User: The target is a DUF4325 domain-containing protein from Burkholderiales.

Target sequence: MSKMIKIATDFSEAPAGRFYDDGPFPGAKFRDEILVPAIREYESVLIDLDGTAGYGSSFLEEAFGGAVRLMKLSVAAASAAIKFKSSDESLVMEIQTYIRDAAAS

Starting antibody Fv, numbered sequentially along each chain: VH: QVQLVQSGAEVKKPGASVKLSCKASGYTFEDYLAHWVRQAPGQSLEWLGWILPGIGFTQYSQKFQDRVTITRDTSARTSYMELSSLRSGDTAVYFCARNSDDPENPLIAYWGKGTLVTVSS VL: DIQMTQSPDSLAVSLGERATINCKSSQSLYDGANRVDDLAWYQQKPGQPPKVLIYWASTRASGVPDRFSASGSGTDFTLTISSLQAADVAVYYCHQYFLNPMTFGQGTKVEIK

The two are predicted to dock like this:
């Protein structure tokens, strides 16, 4: 069964920052406490991006690019494991760029 | 060219386990998803799971999660699928497969010829 | 899980005529990361593994003849064989790879009338 994670309700309405010392809801915290555990436990993960005050690039890159680096995922594995629901397609495209860049390194 | 060579047919009794192999060549084994899919006689295809061989990371269909284990040996460029607690409904052709040449596409693209597993009392 | 439903279950078409197969998913297959639908069509002949014909709903796989085309988005998808040939007698499956478990339609058997 795939896991749906709605960032606004399951993590924060105002996620921000990259590392733990950047505030209470940074990308590294989402990666470590929510995203990576869900990828390891479920068949796939559907991320609902709607309902927050927005996303900074540092948050998104550390959350999603950071997960790919930590788990050493290929782009194919990341694409199979992590899917997105969003009213803003440009946001999903930005995240996918971070995933590609993280998998290439 | 991508080649997937699967182990030979198996006949098993209910309650036994089976471990099938799939030897890969023509690509970097570590970097591509290895899927396992089965097809019961006259039925559609059913996805069992995949492994990313470079790191051993797997995802399984929840239907089979308690009985299926997918592993690999990177030096042999071989993936394995083990199904335990076999029952007559597990009689099927079992395919290994690789994802697309497009690195962003997890599509099941290259297929082995399949291994028939027959479970009968 | 995403259920995939094909219609018809079987189809008899005269040589050189058009064959049309429909597929519906129980939820949207739209993948915003690639701005495509994660929907594929497979051809399977007796005793053989499936062969991918179409992926991303409408993209023809390498080496697949031009008579195979596909369209659709969201939850409704169509495979078309514009001029049926003897070599096209097979079972055709739609397949979603948007969410795991990846799932397949029940298949459509295409025969020569």
């Amino acid at each position: 069964m795939s896991k749906m994670i709605k960032i606004a309700t399951d993590f924060s309405e105002a996620p921000a920052g990259r590392f733990y010392d950047d505030g209470p809801f940074p990308g590294a915290k989402f990666r470590d406490e929510i995203l990576v555990p869900a990828i390891r436990e479920y068949e796939s993960v559907l991320i609902d991006l709607d309902g927050t005050a927005g996303y900074g690039s540092s948050f998104l890159e550390e959350a999603f690019g950071g997960a790919v680096r930590l788990m050493k995922l290929s782009v194919a594995a990341a694409s199979a494991a992590i899917k997105f629901k969003s009213s803003d397609e440009s946001l999903v495209m930005e995240i996918q760029t971070y995933i590609r860049d993280a998998a290439a390194s | 060219q991508v080649q997937l060579v699967q182990s030979g047919a198996e006949v098993k009794k209910p309650g036994a386990s089976v471990k099938l192999s799939c030897k890969a060549s023509g690509y970097t084994f570590e970097d591509y998803l290895a899927h396992w899919v089965r097809q019961a006689p006259g039925q559609s295809l059913e996805w069992l799971g995949w492994i990313l061989p470079g790191i051993g990371f797997t995802q399984y269909s929840q239907k089979f999660q308690d009985r299926v284990t997918i592993t690999r040996d990177t030096s042999a460029r071989t993936s394995y699928m083990e199904l335990s607690s076999l029952r007559s409904g597990d009689t099927a052709v079992y395919f290994c497969a690789r994802n697309s040449d497009d690195p962003e596409n997890p599509l099941i693209a290259y297929w082995g010829k399949g291994t028939l597993v027959t479970v009968s009392s | 899980d995403i259920q995939m439903t094909q219609s018809p279950d079987s189809l008899a078409v005269s040589l050189g005529e058009r064959a049309t197969i429909n597929c519906k998913s129980s939820q949207s297959l739209y993948d915003g990361a690639n701005r495509v639908d994660d929907l594929a069509w497979y051809q399977q002949k007796p005793g053989q593994p499936p062969k991918v014909l179409i992926y991303w709903a409408s993209t023809r796989a390498s080496g697949v003849p031009d008579r195979f085309s596909a369209s659709g988005s969201g939850t409704d998808f169509t495979l078309t064989i514009s001029s049926l040939q003897a070599a096209d007698v097979a079972v055709y499956y739609c397949h979603q790879y948007f969410l795991n478990p990846m799932t397949f339609g029940q298949g459509t058997k295409v025969e020569i009338k």

Advisor: Every structure and change in binding described here is a prediction, not a measurement.

User: Heavy W50 rests against target A77 and A80, heavy L52 against S74, and light F98 against K83. With heavy W50→F/heavy L52→P/light F98→L, should we expect the binder to improve?

Advisor: No, expect a large decline. No reliable binding arrangement emerges, so the new contacts are unknown. Smaller side chains may leave gaps and proline may distort CDR-H2, but no single replacement can be blamed.

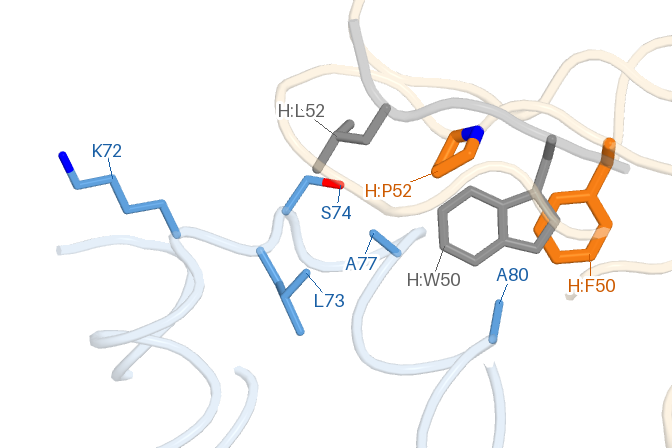
Heavy W50→F/L52→P near target S74, A77 and A80, with old side chains gray, new ones orange and target residues blue. These views use one predicted model apiece and draw its polar contacts as dashes; the text counts only contacts that most of the models share.

User: Light R35, in CDR-L1, lies against target M93. Tell me if R35→N compromises binding.

Advisor: Yes, predicted binding is compromised. Asparagine loses M93 and only grazes target E89, so arginine's reach probably matters.

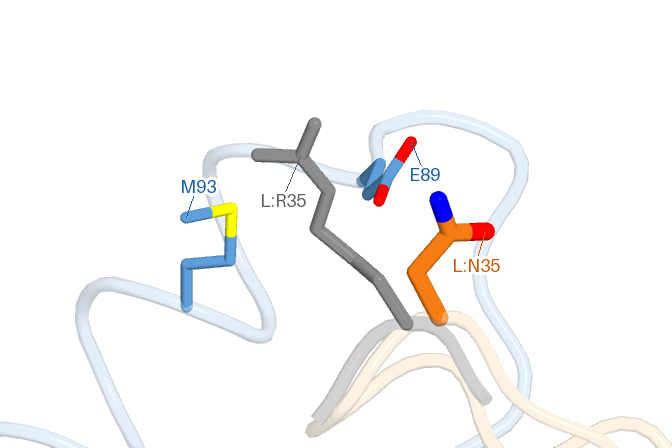
Light R35→N beside target E89 and M93.

User: Light G32 just brushes target V92 and M93. Does G32→K strengthen binding?

Advisor: No, modelled binding gets weaker. Lysine contacts target S86 and V92 and hydrogen-bonds to the S86 backbone. These gains don't explain the decline, though confining a long, charged side chain may be costly.

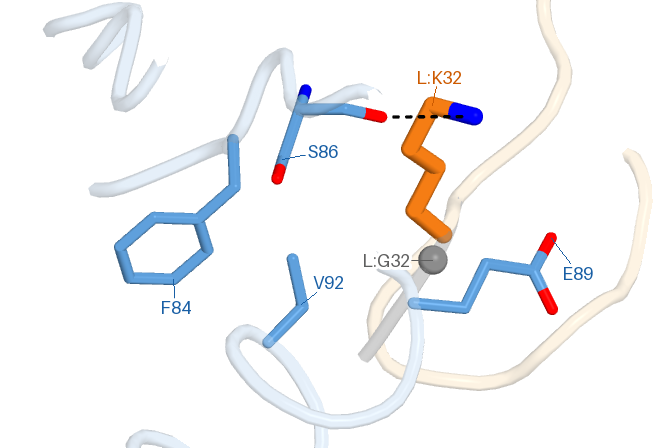
Light G32→K among target F84, S86, E89 and V92.

User: Light Y30 touches and hydrogen-bonds to target E89, while light G32 skims V92 and M93, and light N34 skims R100. Is Y30→R/G32→S/N34→M deleterious?

Advisor: No, it is predicted to be neutral. Arginine forms a salt bridge with target E89, serine meets E89 and V92, and methionine finds no lasting partner. One polar link to E89 may simply substitute for another. The starting design remains the running best.

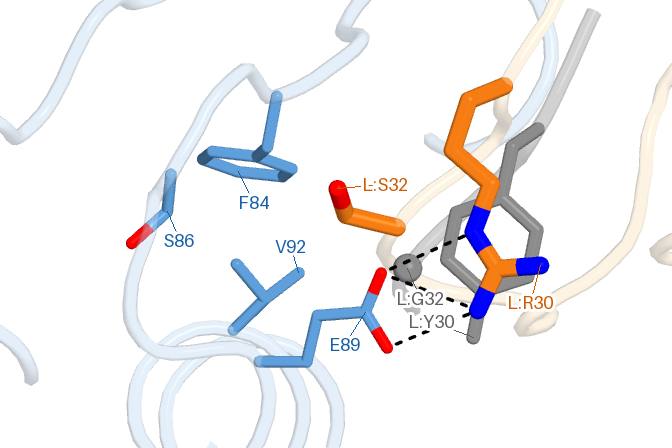
Light Y30→R/G32→S near target F84, S86, E89 and V92.

User: Heavy L33 sits against target A76 and A77, light Y30 bonds to E89, and light L99 contacts K83. Should we expect improvement from heavy L33→Y/light Y30→T/light L99→F?

Advisor: No, expect a steep decline, with no dependable placement on the target. The larger aromatics may crowd the interface, and threonine may fall short of E89, but their effects can't be separated.

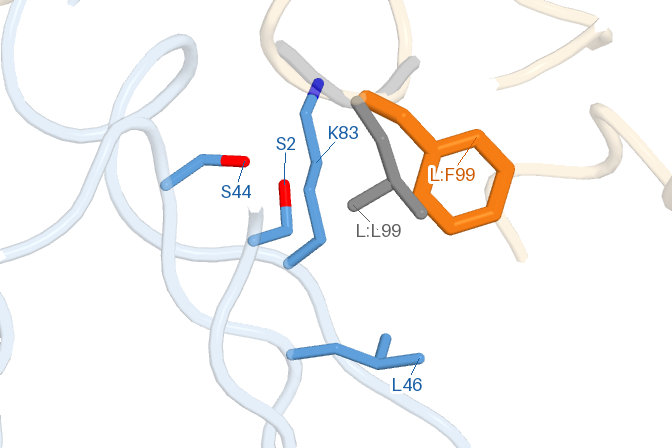
Light L99→F, overlaid on the earlier design's pose, near target S2, S44, L46 and K83.

User: Heavy E104, in CDR-H3, touches target V75, forms a salt bridge with R100 and bonds through its backbone to S79. Tell me if E104→D compromises binding.

Advisor: No, computed binding is intact. Aspartate keeps those interactions, suggesting that a shorter acid serves about as well. Without a gain, it isn't carried forward.

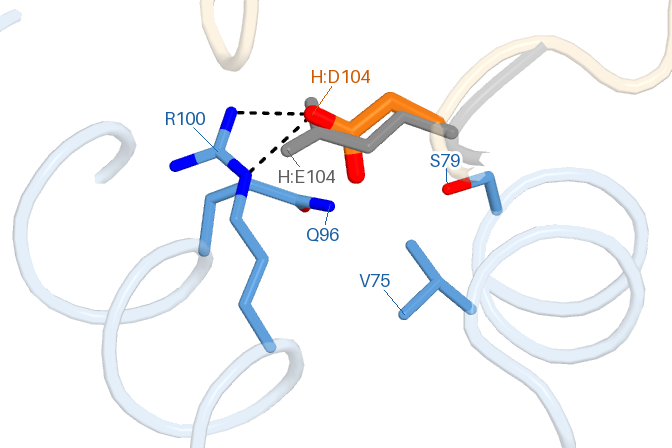
Heavy E104→D with target V75, S79, Q96 and R100.

User: Heavy Q59, in CDR-H2, hydrogen-bonds to the backbone of target I39, Y42 and E43. Does Q59→Y strengthen binding?

Advisor: No, predicted binding gets much weaker. Tyrosine lies against target Y42, E43 and A81 but keeps only the bond to I39. Glutamine's amide can engage several backbone groups at once, which the ring's contacts apparently can't make up for.

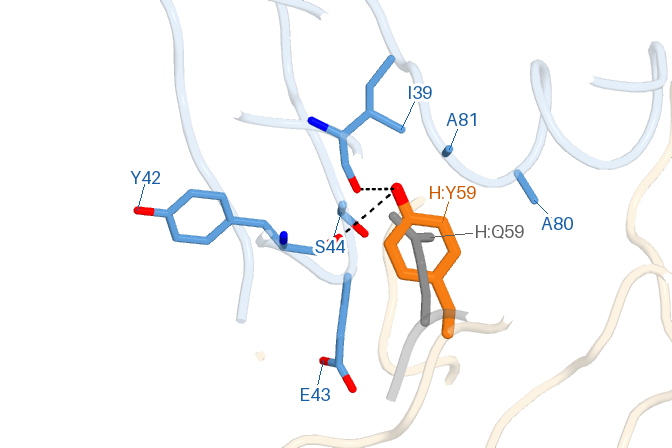
Heavy Q59→Y beside target I39, Y42, E43 and A81.

User: Heavy G54, also in CDR-H2, has no persistent contact with the target. Is G54→S deleterious?

Advisor: No, it is predicted to be advantageous, and this design becomes the running best. Serine makes no stable contact either. Elsewhere, heavy L52 gains target A77, and heavy E104 loses its backbone bond to S79. The contacts don't clearly explain the gain; serine may steady the loop by being less flexible than glycine.

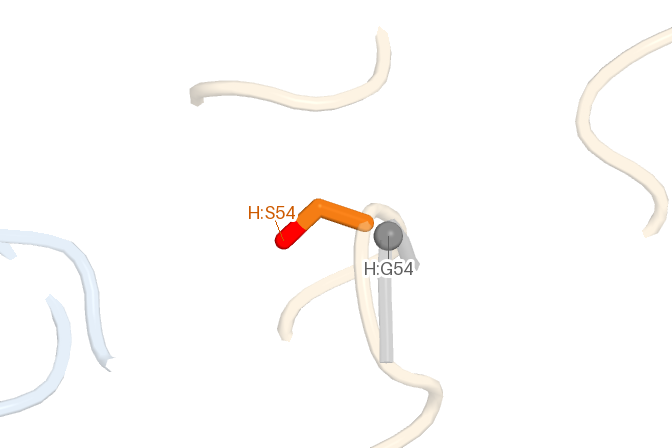
Heavy G54→S, with no target residue close enough to be drawn.

User: In that design, heavy L52 touches target S74 and A77, heavy F57 covers I39, M71 and L73, and heavy E104 meets V75 and pairs with R100. Should L52→M/F57→V/E104→D improve the binder?

Advisor: No, expect a large decline. Methionine adds target L73 and aspartate keeps the salt bridge while losing V75, but valine loses hold of the whole hydrophobic patch. That loss is the likeliest cause, although this design doesn't isolate it.

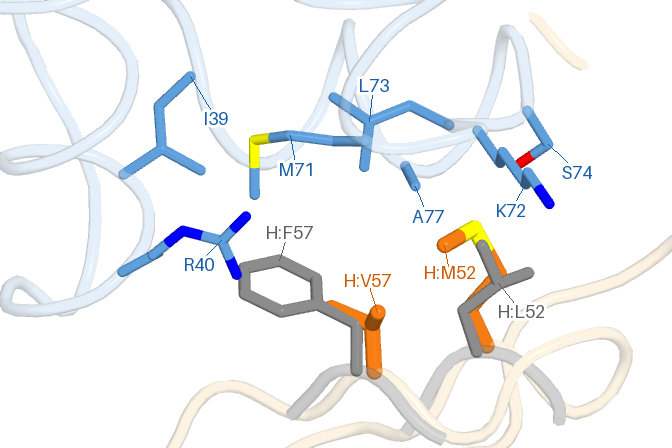
Heavy L52→M/F57→V near target I39, M71, L73, S74 and A77.

User: Heavy I55 leans on target K72. Tell me if I55→T compromises binding.

Advisor: No, modelled binding is about the same. Threonine still meets K72, while heavy L52 shifts from target S74 to L73. The position seems to tolerate a smaller, more polar side chain, but the running best keeps isoleucine.

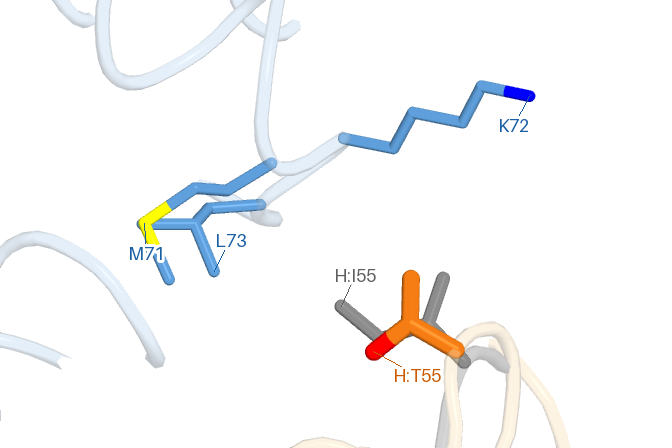
Heavy I55→T beside target M71, K72 and L73.

User: Heavy F57 spans target I39, M71 and L73. Does F57→I alone strengthen binding?

Advisor: No, it is expected to weaken greatly. Isoleucine reaches only L73, and heavy L52 loses target A77. Hydrophobicity alone seems insufficient: the patch probably needs the ring's breadth, which also fits the valine design.

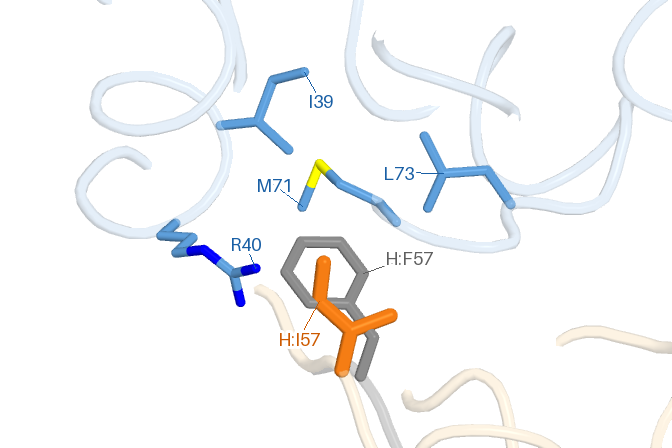
Heavy F57→I facing target I39, R40, M71 and L73.

User: Heavy L52 rests on target S74 and A77. Is L52→Q deleterious?

Advisor: No, it is computed to be advantageous, and it joins heavy G54→S in the running best. Glutamine keeps both contacts, adds target L73 and hydrogen-bonds to the backbone of K72 and S74. Its amide probably helps by satisfying backbone groups in this target loop, as leucine cannot. Among more distant shifts, light F98 gains a backbone bond to target K83, while light D31 and R35 lose salt bridges to target K83 and E89, respectively.

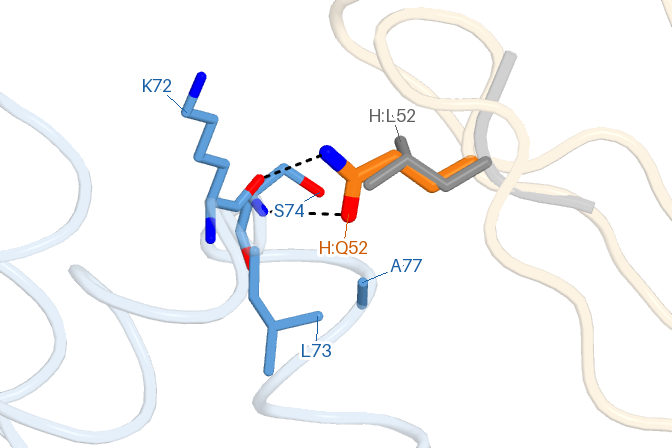
Heavy L52→Q with target K72, L73, S74 and A77.

User: Light A33, in CDR-L1, contacts target Q96. If we introduce A33→T, should we expect improvement?

Advisor: No, expect no meaningful change, so the running best stands. Threonine meets target V92 instead. Light G32 gains a backbone bond to target F84, and light R35 trades its M93 contact for a salt bridge with E89, but light Y30 loses its bond to E89. These changes may cancel out.

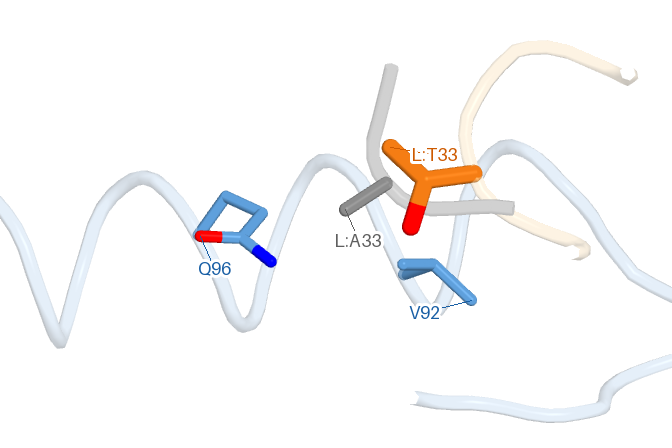
Light A33→T near target V92 and Q96.

User: Heavy N99 grazes target A76, light G32 brushes F84 and V92, and light A33 contacts Q96. Tell me if heavy N99→T/light G32→A/light A33→T compromises binding.

Advisor: It doesn't; it strengthens predicted binding, and all three enter the running best. Light A32 settles against target F84 and V92, light T33 keeps Q96, and heavy T99 has no sustained target contact. Alanine's methyl plausibly fills a small hydrophobic space that suits lysine poorly. Still, although A33→T alone is neutral, the gain can't be assigned to any one replacement.

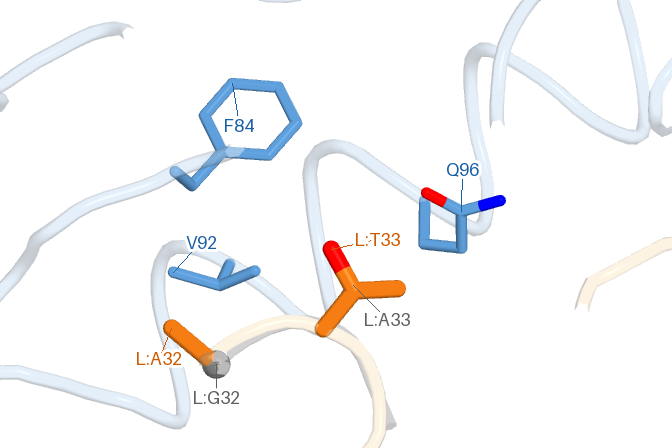
Light G32→A/A33→T beside target F84, V92 and Q96.

User: Light P101, in CDR-L3, lies against target E43. Does P101→K strengthen binding?

Advisor: No, modelled binding gets weaker. Lysine touches E43 without forming a salt bridge. Light D31 regains its bridge to target K83, but light Y97 and F98 lose their backbone bonds to that residue, and light L99 loses target S2. Proline probably holds the loop in the shape those contacts need.

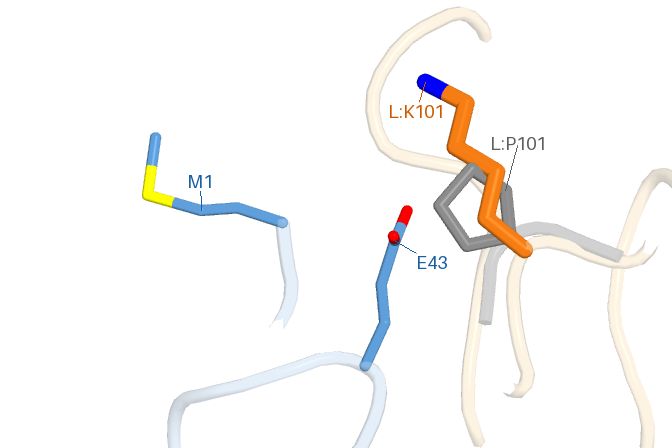
Light P101→K near target M1 and E43.

User: Which design is best overall?

Advisor: The one carrying heavy L52→Q/G54→S/N99→T and light G32→A/A33→T. It is predicted to bind far better than the start, and its interface is modelled with confidence.

Its sequence: VH: QVQLVQSGAEVKKPGASVKLSCKASGYTFEDYLAHWVRQAPGQSLEWLGWIQPSIGFTQYSQKFQDRVTITRDTSARTSYMELSSLRSGDTAVYFCARTSDDPENPLIAYWGKGTLVTVSS VL: DIQMTQSPDSLAVSLGERATINCKSSQSLYDATNRVDDLAWYQQKPGQPPKVLIYWASTRASGVPDRFSASGSGTDFTLTISSLQAADVAVYYCHQYFLNPMTFGQGTKVEIK

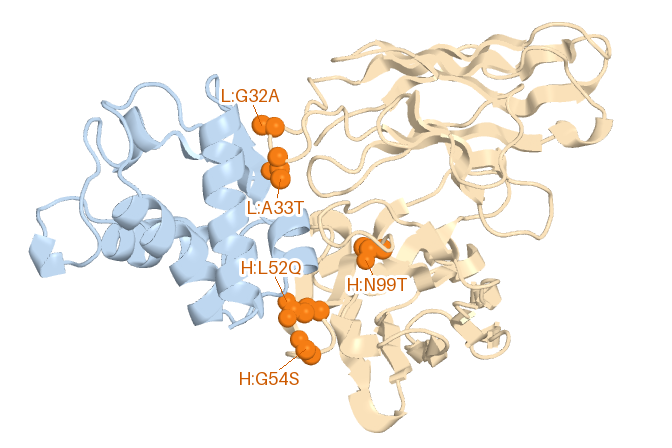
The whole final complex, with the target pale blue, the binder pale orange and side chains that differ from the start as orange spheres.

User: What does this target want from a binder?

Advisor: The predictions favor a CDR-H2 that combines hydrophobic coverage with hydrogen bonds to the target's backbone. That means an aromatic ring at heavy 57 over target I39, M71 and L73, glutamine at heavy 52 for target K72 and S74, and glutamine at heavy 59 for target I39 and Y42. Serine is favored over glycine at heavy 54, despite having no lasting contact. Heavy L33 and W50 cover the target's helical A76, A77 and A80, though neither is varied alone. Either acid at heavy 104 pairs with target R100, and heavy 55 accepts isoleucine or threonine.

On the light chain, they favor arginine at 35 near target E89 and M93, and proline at 101, which appears to support CDR-L3's backbone bonds to target K83. Alanine at light 32 fits against target F84 and V92, with support only as part of a combination.

The predictions argue against a branched aliphatic residue at heavy 57, tyrosine at heavy 59, asparagine at light 35, and lysine at light 32 or 101, even where the replacement adds contacts or brings opposite charges together.